The target was a MORN repeat variant from Streptomycetaceae, possibly a single domain of the protein, with this sequence: MQRINFDDPDVGKDEDLRVVYRDELFTGEVEEFAGDARVALSTYRDGVPDGPTIEWYPDGTLRSKGSLRMGQVVGEFKDWHPNGVLAVSRIFDERTTLVEHYEWDRNGLPTLTWRFADEEAAHSAW

The starting binder was a nanobody of 114 residues: QVQLVESGGGLVQAGGSLRLSCAASGSISRFFQMGWYRQAPGKQRELVAAISNGGDITYADSVKGRFTLSRDNAKNTVYLQMNSLKPEDTAVYYCNVFSTRNYWGQGTQVTVSS

Co-folded model of the target and the binder:
């Protein structure tokens, strides 16, 4: 699998915002740096986000992690606060529909809790 | 940096309508989901409606048939048409944009008087 740098002068985007490398739609990994620190690693197929995606804070602490299929999030997508506490979790089903969404503050206290199943259960009790 | 511009909130009588707008501007090249959440006093923030980049829309059961989410694909903008408003819809409505980061708007108040 080819890995290229976001800042490579041969990297561009076409009219549909697909990643192009040396005039071809790119398949592989694209990494991005802030100074010497890698801050992003993303996976593409035919110029479209497809596969793992990871971001870090500049100090190397994990910032976000998830997977895409044809430009859409599948499964669980997570974000963390800079202190390493889980901040956001979104869960998508296989049709890329959001089915769960959670958020926590920097101390881990829940600030958003939503599940499609809880809405269905409450509605169906009627 | 991403900026969210919310508009359209206000005070309305029960049975009335409002249209909310949220435009994402700045350095956003791709989003995975955009939508609206709301928070009533003393309650946690809850989903109202969200649309994926592929066009799939999720509605909260409490708003189905009354609220319609739509998107202008070229402008990174979502609209929430709110019809048949009830006092229970009173809340601060927040735009949410998910790209690889999670962005929240500052919120717009919707008040439905009986």
């Amino acid at each position: 699998m080819q890995r290229i740098n976001f800042d490579d002068p041969d990297v561009g985007k076409d009219e549909d915002l697909r990643v192009v490398y040396r005039d071809e739609l790119f398949t592989g990994e694209v990494e991005e740096f802030a100074g010497d620190a890698r801050v992003a690693l993303s996976t593409y197929r035919d110029g479209v986000p497809d596969g793992p995606t990871i971001e870090w804070y500049p100090d190397g602490t994990l910032r976000s992690k998830g997977s895409l299929r044809m430009g859409q999030v599948v499964g669980e997508f997570k974000d963390w606060h800079p202190n390493g506490v889980l901040a956001v979790s979104r869960i998508f089903d296989e049709r890329t529909t959001l089915v769960e969404h959670y958020e926590w503050d920097r101390n881990g206290l829940p600030t958003l809790t939503w599940r499609f199943a809880d809405e269905e259960a409450a509605h169906s009790a009627w | 940096q991403v900026q969210l511009v919310e508009s359209g909130g206000g005070l309305v009588q029960a049975g009335g309508s409002l249209r909310l707008s949220c435009a994402a501007s700045g350095s956003i090249s791709r989003f995975f989901q955009m939508g609206w959440y709301r928070q009533a006093p003393g309650k946690q923030r809850e989903l109202v409606a969200a649309i994926s980049n592929g066009g799939d829309i999720t509605y909260a059961d409490s708003v189905k048939g009354r609220f319609t989410l739509s998107r202008d694909n070229a402008k990174n903008t979502v609209y929430l048409q709110m019809n048949s408003l009830k006092p229970e819809d009173t809340a601060v409505y927040y735009c949410n944009v998910f790209s690889t980061r999670n962005y929240w708007g500052q919120g717009t108040q919707v008040t439905v008087s009986s």

The site lay largely on the target's strands and adjoining loops. It offered hydrophobic side chains such as Leu68, Val73, Phe77, Phe92, Leu112 and Trp114, interspersed with charged ones such as Glu55, Arg90 and Glu103. The nanobody met it with both its CDR loops and its framework. Numbering ran sequentially along each chain, with no antibody scheme applied. All structures and binding effects were model predictions, and experiments might tell a different story.

The first trial was p.Phe98Met, in CDR3. The binder's phenylalanine rested against Phe77, Arg90 and Phe92 of the target. The variant scored far below the starting design, and the model could not place it with confidence. Methionine is hydrophobic but flexible, and probably could not stand in for a flat ring among aromatic neighbors.

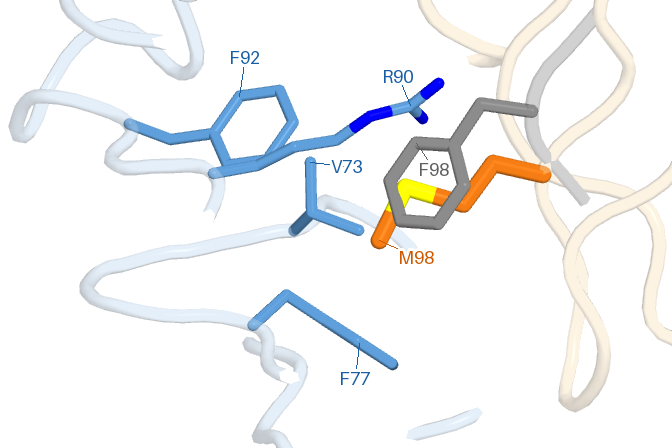
The p.Phe98Met replacement near target Val73, Phe77, Arg90 and Phe92, with the old side chain gray, the new one orange and target residues blue. Each close-up shows one of several predicted models, with close polar atoms joined by dashes; the description keeps to bonds found in a majority of the models.

Next came p.Arg101Tyr, also in CDR3. This arginine formed a salt bridge with target Glu55 while lying against the similarly charged target Arg63. The replacement was predicted to be strongly deleterious. No reliable pose emerged, which suggested that the salt bridge was worth more than any relief from repulsion.

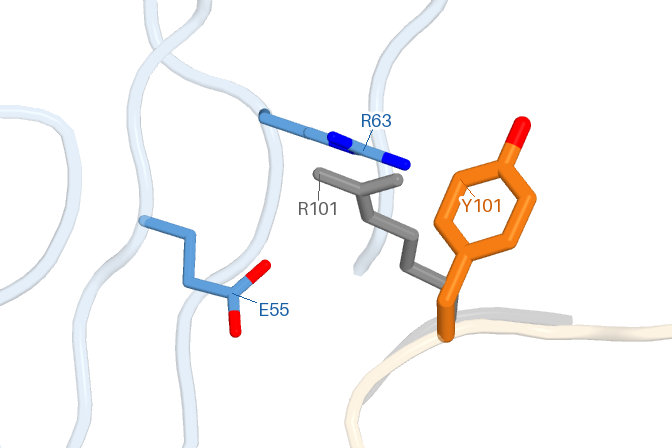
The p.Arg101Tyr replacement beside target Glu55 and Arg63.

The third trial, p.Phe98Asp, returned to the ring that lay on target Phe77, Arg90 and Phe92. By the model, this variant was much less likely to bind, and its position on the target was uncertain. Aspartate could in principle pair with Arg90, but putting a small charged group in a largely hydrophobic patch was probably too costly.

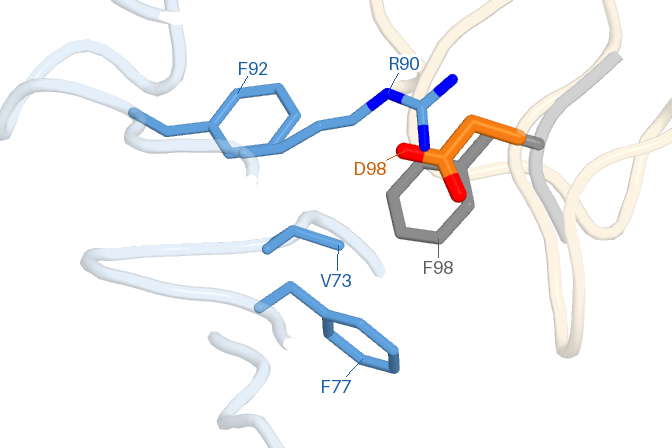
The p.Phe98Asp variant laid onto the earlier design's pose, with target Val73, Phe77, Arg90 and Phe92.

In CDR2, p.Thr58Val replaced a threonine that only grazed target Thr97, Leu98 and Trp114. The modelled interaction got stronger, and this variant became the working design. The valine packed against Trp114, while binder Asp56 and Asp61 gained hydrogen bonds to target Thr97 and His123, respectively. Exchanging a hydroxyl for a methyl keeps nearly the same shape, and likely gave the tryptophan a more suitable nonpolar partner.

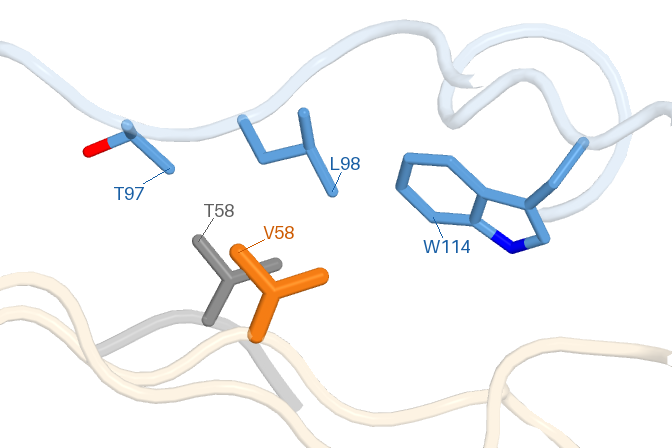
The p.Thr58Val replacement with target Thr97, Leu98 and Trp114.

With Val58 in place, p.Asn102Ser shortened a CDR3 residue that touched target Val88 and hydrogen-bonded to target Arg90 and Glu103. This was computed to be unfavorable. Serine kept the bond to Arg90 but lost the other contacts, and binder Trp104 also lost its bond to Glu103. An amide can donate and accept hydrogen bonds at separate atoms, so asparagine seemed better built to span the oppositely charged pair.

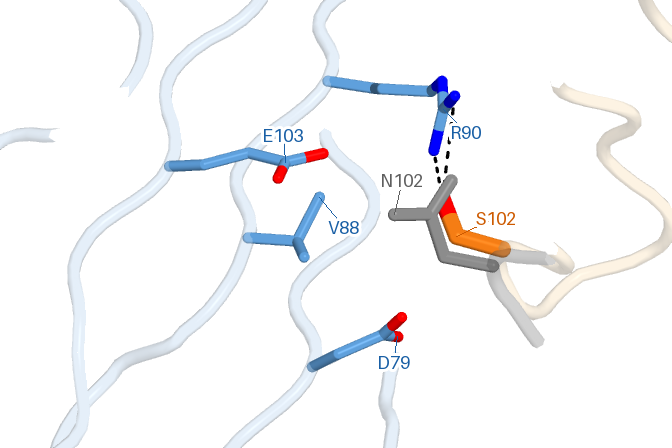
The p.Asn102Ser replacement among target Asp79, Val88, Arg90 and Glu103.

The following trial, p.Asn102Tyr, put a large ring in place of that same link between target Arg90 and Glu103. It scored far below the working design. The nanobody adopted a different pose, with the tyrosine against target Phe92 and the original hydrogen bonds gone. The ring was probably too bulky for the polar niche that asparagine had occupied.

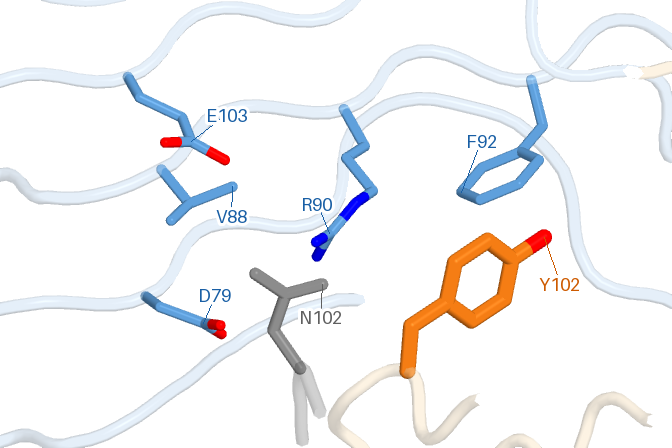
The p.Asn102Tyr replacement with target Asp79, Val88, Arg90, Phe92 and Glu103.

Then came p.Phe98Gln. In the working design, the binder's ring touched target Val73 as well as Phe77, Arg90 and Phe92. The modelled interaction got weaker. The binder docked differently, and glutamine retained only the contact with Val73, presumably because a polar amide could not reproduce the aromatic packing.

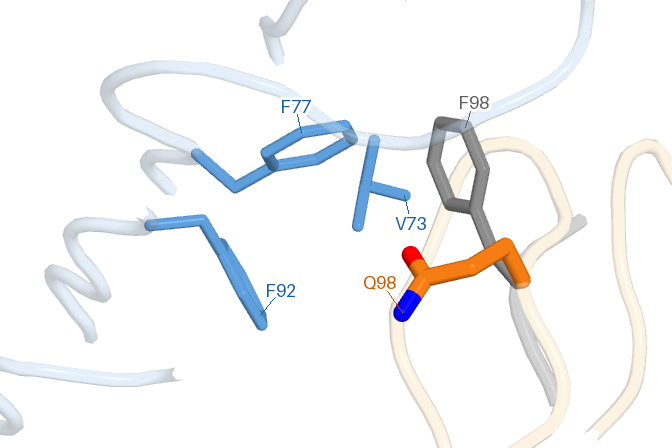
The p.Phe98Gln replacement near target Val73, Phe77 and Phe92, with the old binder laid onto the new pose.

Back in CDR2, p.Asp56Leu replaced an aspartate that hydrogen-bonded to target Thr97. The replacement was predicted to be deleterious. Leucine still lay against Thr97 but could not bond to it, and binder Gln44 lost its hydrogen bond to the backbone of target Thr113. This polar loop of the target apparently preferred a partner capable of hydrogen bonding.

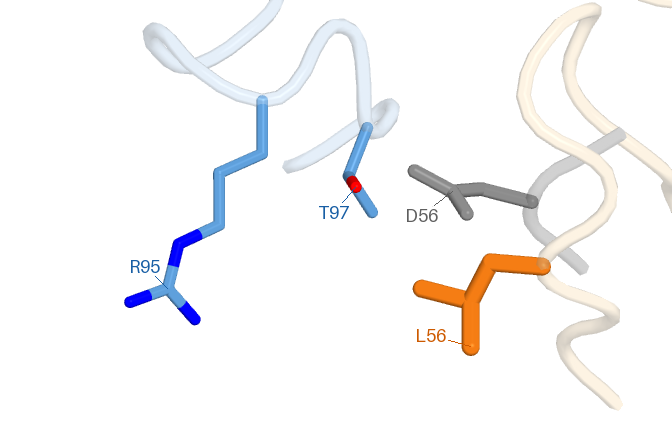
The p.Asp56Leu replacement beside target Arg95 and Thr97.

In CDR3, p.Thr100Val altered a threonine that hydrogen-bonded to target Glu55 and touched target Phe77. The model judged this variant less likely to bind. Valine rested on target Thr53 and Glu55, and the hydrogen bonds made by binder Gln44 and Trp104 disappeared as well. Unlike the threonine at position 58, this one had a partner for its hydroxyl, and losing that bond may have mattered in this version of the interface.

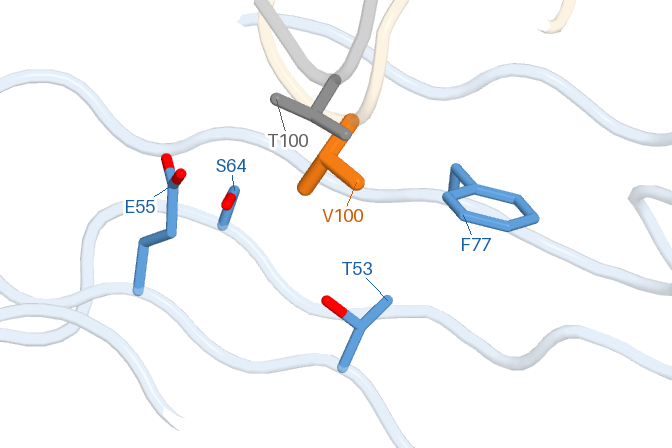
The p.Thr100Val replacement with target Thr53, Glu55, Ser64 and Phe77.

The tenth trial, p.Phe98Ile, put a branched aliphatic side chain where the ring met target Val73, Phe77, Arg90 and Phe92. It was computed to be highly unfavorable, and the model found no convincing placement. Together with the methionine result, this suggested that hydrophobicity alone was insufficient and that the patch needed the breadth of a ring.

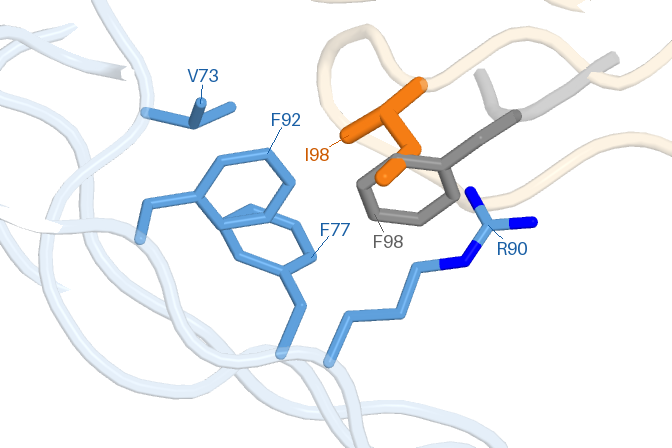
The p.Phe98Ile replacement among target Val73, Phe77, Arg90 and Phe92.

With p.Asn96Asp, a CDR3 residue that hydrogen-bonded to target Arg90 acquired a negative charge. The variant scored below the working design. A salt bridge to Arg90 did form, but the pose shifted: binder Gln33 lost its own bond to Arg90, and binder Phe32 came away from target Leu68 and Val73. The new charge pair seemed not to repay the disruption around it.

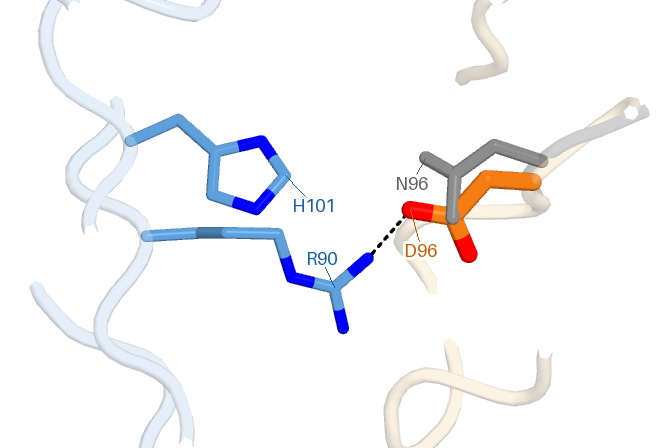
The p.Asn96Asp replacement near target Arg90 and His101, with the old binder laid onto the new pose.

The next replacement, p.Ser52Arg, enlarged a CDR2 residue that just brushed target Thr96. The modelled interaction got much weaker. Arginine found no consistent partner, the binder moved, and the hydrogen bonds from binder Gln33, Gln44 and Asp56 were lost. There was probably too little room here for so long a side chain.

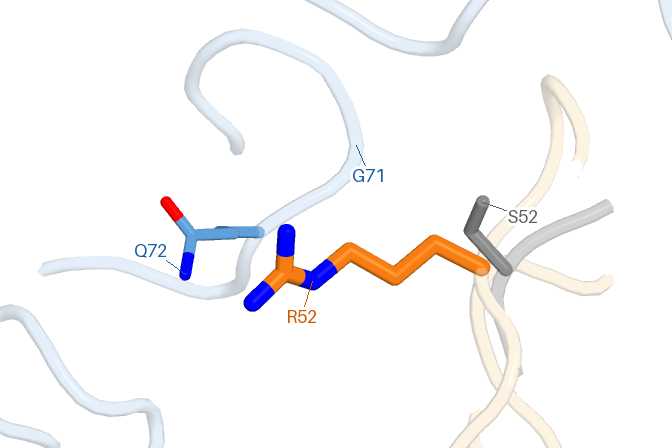
The p.Ser52Arg replacement near target Gly71 and Gln72, with the old binder laid onto the new pose.

In p.Val58Ile, the binder's valine on target Trp114 grew by one carbon. This was computed to be unfavorable, even though isoleucine kept that contact and also packed against target Thr97 and Leu98. The contacts did not explain the result, although a slightly crowded fit was one possibility.

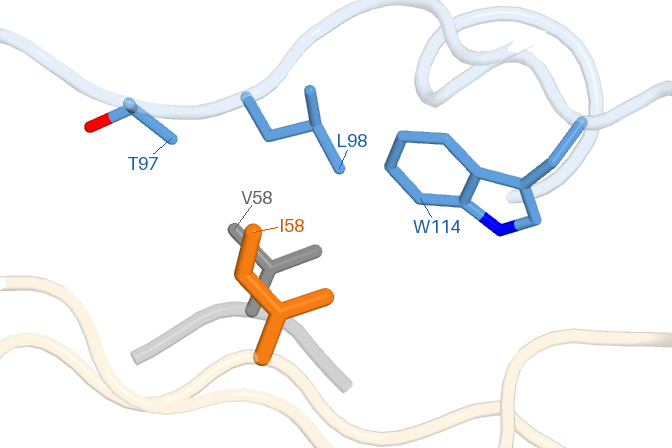
The p.Val58Ile replacement with target Thr97, Leu98 and Trp114.

The fourteenth trial, p.Asp56Arg, reversed the charge of the CDR2 residue bonded to target Thr97. It was predicted to be beneficial, and joined Val58 in the working design. Arginine lay along target Arg95, Thr96 and Thr97 and hydrogen-bonded to the backbone of Arg95, while binder Ser52 gained a bond to Thr96. Its combination of reach and hydrogen bonding, which leucine lacked, probably outweighed the nearby positive charge of Arg95.

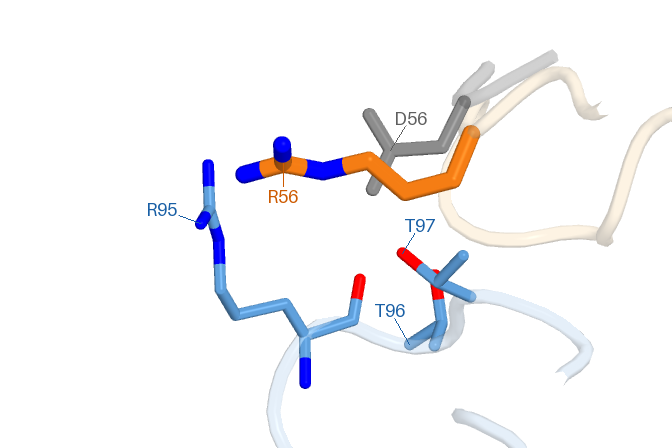
The p.Asp56Arg replacement alongside target Arg95, Thr96 and Thr97.

In CDR1, p.Phe32Leu replaced a ring that now packed against target Leu68, Val73 and Phe77. By the model, the variant was more likely to bind, so it became the working design. Leucine kept the same partners, while binder Arg101 settled against target Glu55 and the backbone of binder Asn102 bonded to target Asp79. A somewhat smaller side chain may have filled the patch while letting CDR3 sit closer.

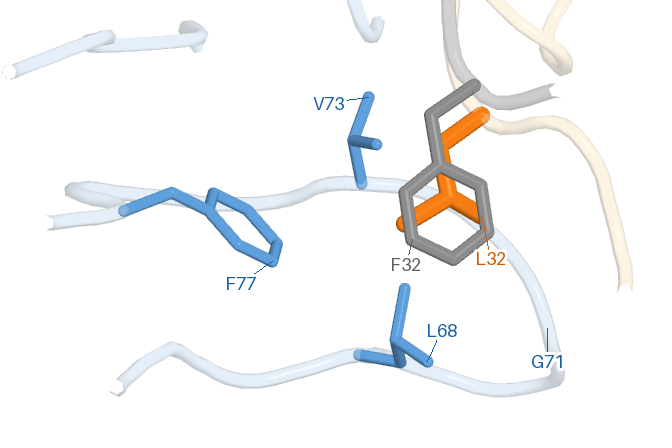
The p.Phe32Leu replacement with target Leu68, Gly71, Val73 and Phe77.

Then p.Leu32Val trimmed that side chain further, at its contact with target Leu68, Val73 and Phe77. It scored far below the working design and yielded no dependable pose. Valine is shorter and branches closer to the backbone, so it probably could not reach a surface that both leucine and phenylalanine had covered.

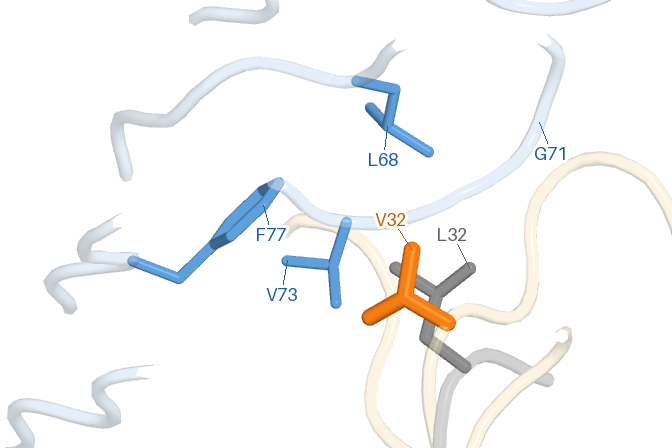
The p.Leu32Val replacement with target Leu68, Gly71, Val73 and Phe77.

The next trial was p.Thr100Asp. By this stage, the binder's threonine only skimmed target Thr53, Glu55, Ser64 and Asp79. The replacement was predicted to be roughly neutral and was not kept. Aspartate made only glancing contact with Glu55, which may explain why another negative charge was tolerated there.

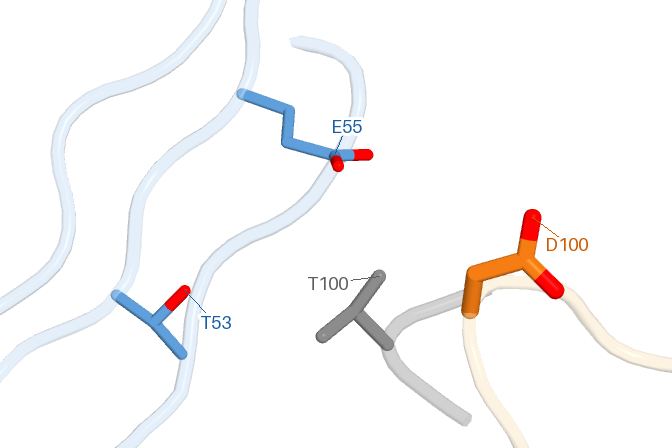
The p.Thr100Asp replacement near target Thr53 and Glu55.

In CDR1, p.Arg30Ser replaced an arginine that had no persistent contact with the target. The modelled interaction was essentially unchanged, and the working design retained arginine. Serine found no lasting partner either, as would be expected for a position outside the interface.

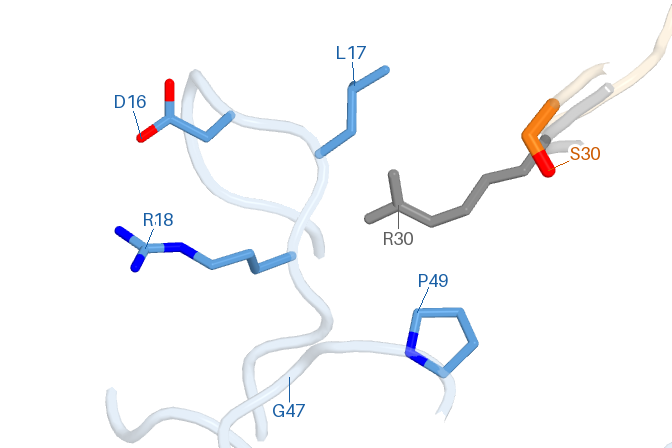
The p.Arg30Ser replacement with target Asp16, Leu17, Arg18, Gly47 and Pro49.

Another trial, p.Thr100Ile, revisited the threonine lying loosely by target Thr53, Glu55, Ser64 and Asp79. It scored about level with the working design and was not adopted. Isoleucine packed against Thr53 and target Phe77, but the backbone bond from binder Asn102 to Asp79 was lost, so gain and loss may have cancelled. The threonine no longer bonded to Glu55, which could explain why removing its hydroxyl cost less than in the earlier valine trial.

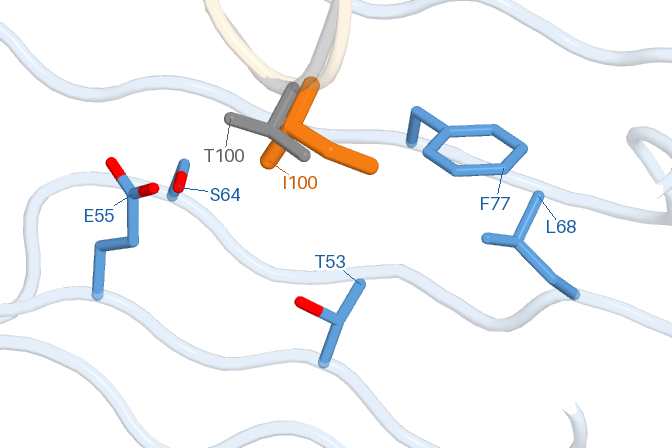
The p.Thr100Ile replacement among target Thr53, Glu55, Ser64, Leu68 and Phe77.

The best design overall carried p.Phe32Leu+p.Asp56Arg+p.Thr58Val. It scored far above the starting nanobody, and its interface was predicted with confidence. Its sequence was: QVQLVESGGGLVQAGGSLRLSCAASGSISRFLQMGWYRQAPGKQRELVAAISNGGRIVYADSVKGRFTLSRDNAKNTVYLQMNSLKPEDTAVYYCNVFSTRNYWGQGTQVTVSS

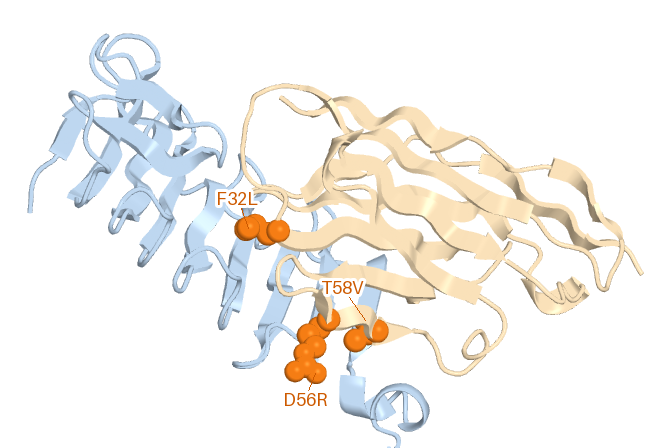
The whole final complex, with the target pale blue, the binder pale orange and the side chains that differ from the start as orange spheres.

Taken together, the predictions favored a binder that covered the target's hydrophobic patches with carefully sized side chains. They favored phenylalanine at binder position 98 against target Phe77, Arg90 and Phe92, leucine at 32 against target Leu68, Val73 and Phe77, and valine at 58 against target Trp114. The binder's framework residues Tyr37, Gln44, Arg45, Leu47 and Trp104 extended the interface over target His101, Glu103 and Thr111 through Trp114, although no trial replaced them.

Among the polar contacts, the predictions favored neutral amides at binder positions 96 and 102 around target Arg90, arginine at 101 to pair with target Glu55, and arginine at 56 along the target loop from Arg95 to Thr97, with a small serine at 52. Binder positions 30 and 100 had some latitude in the final design. The things to avoid, by the model, were losing the ring at 98 or the positive charge at 101, adding bulk at 52, 58 or 102, shortening 102 to serine or 32 to valine, and placing a negative charge at 96 or a purely hydrophobic side chain at 56.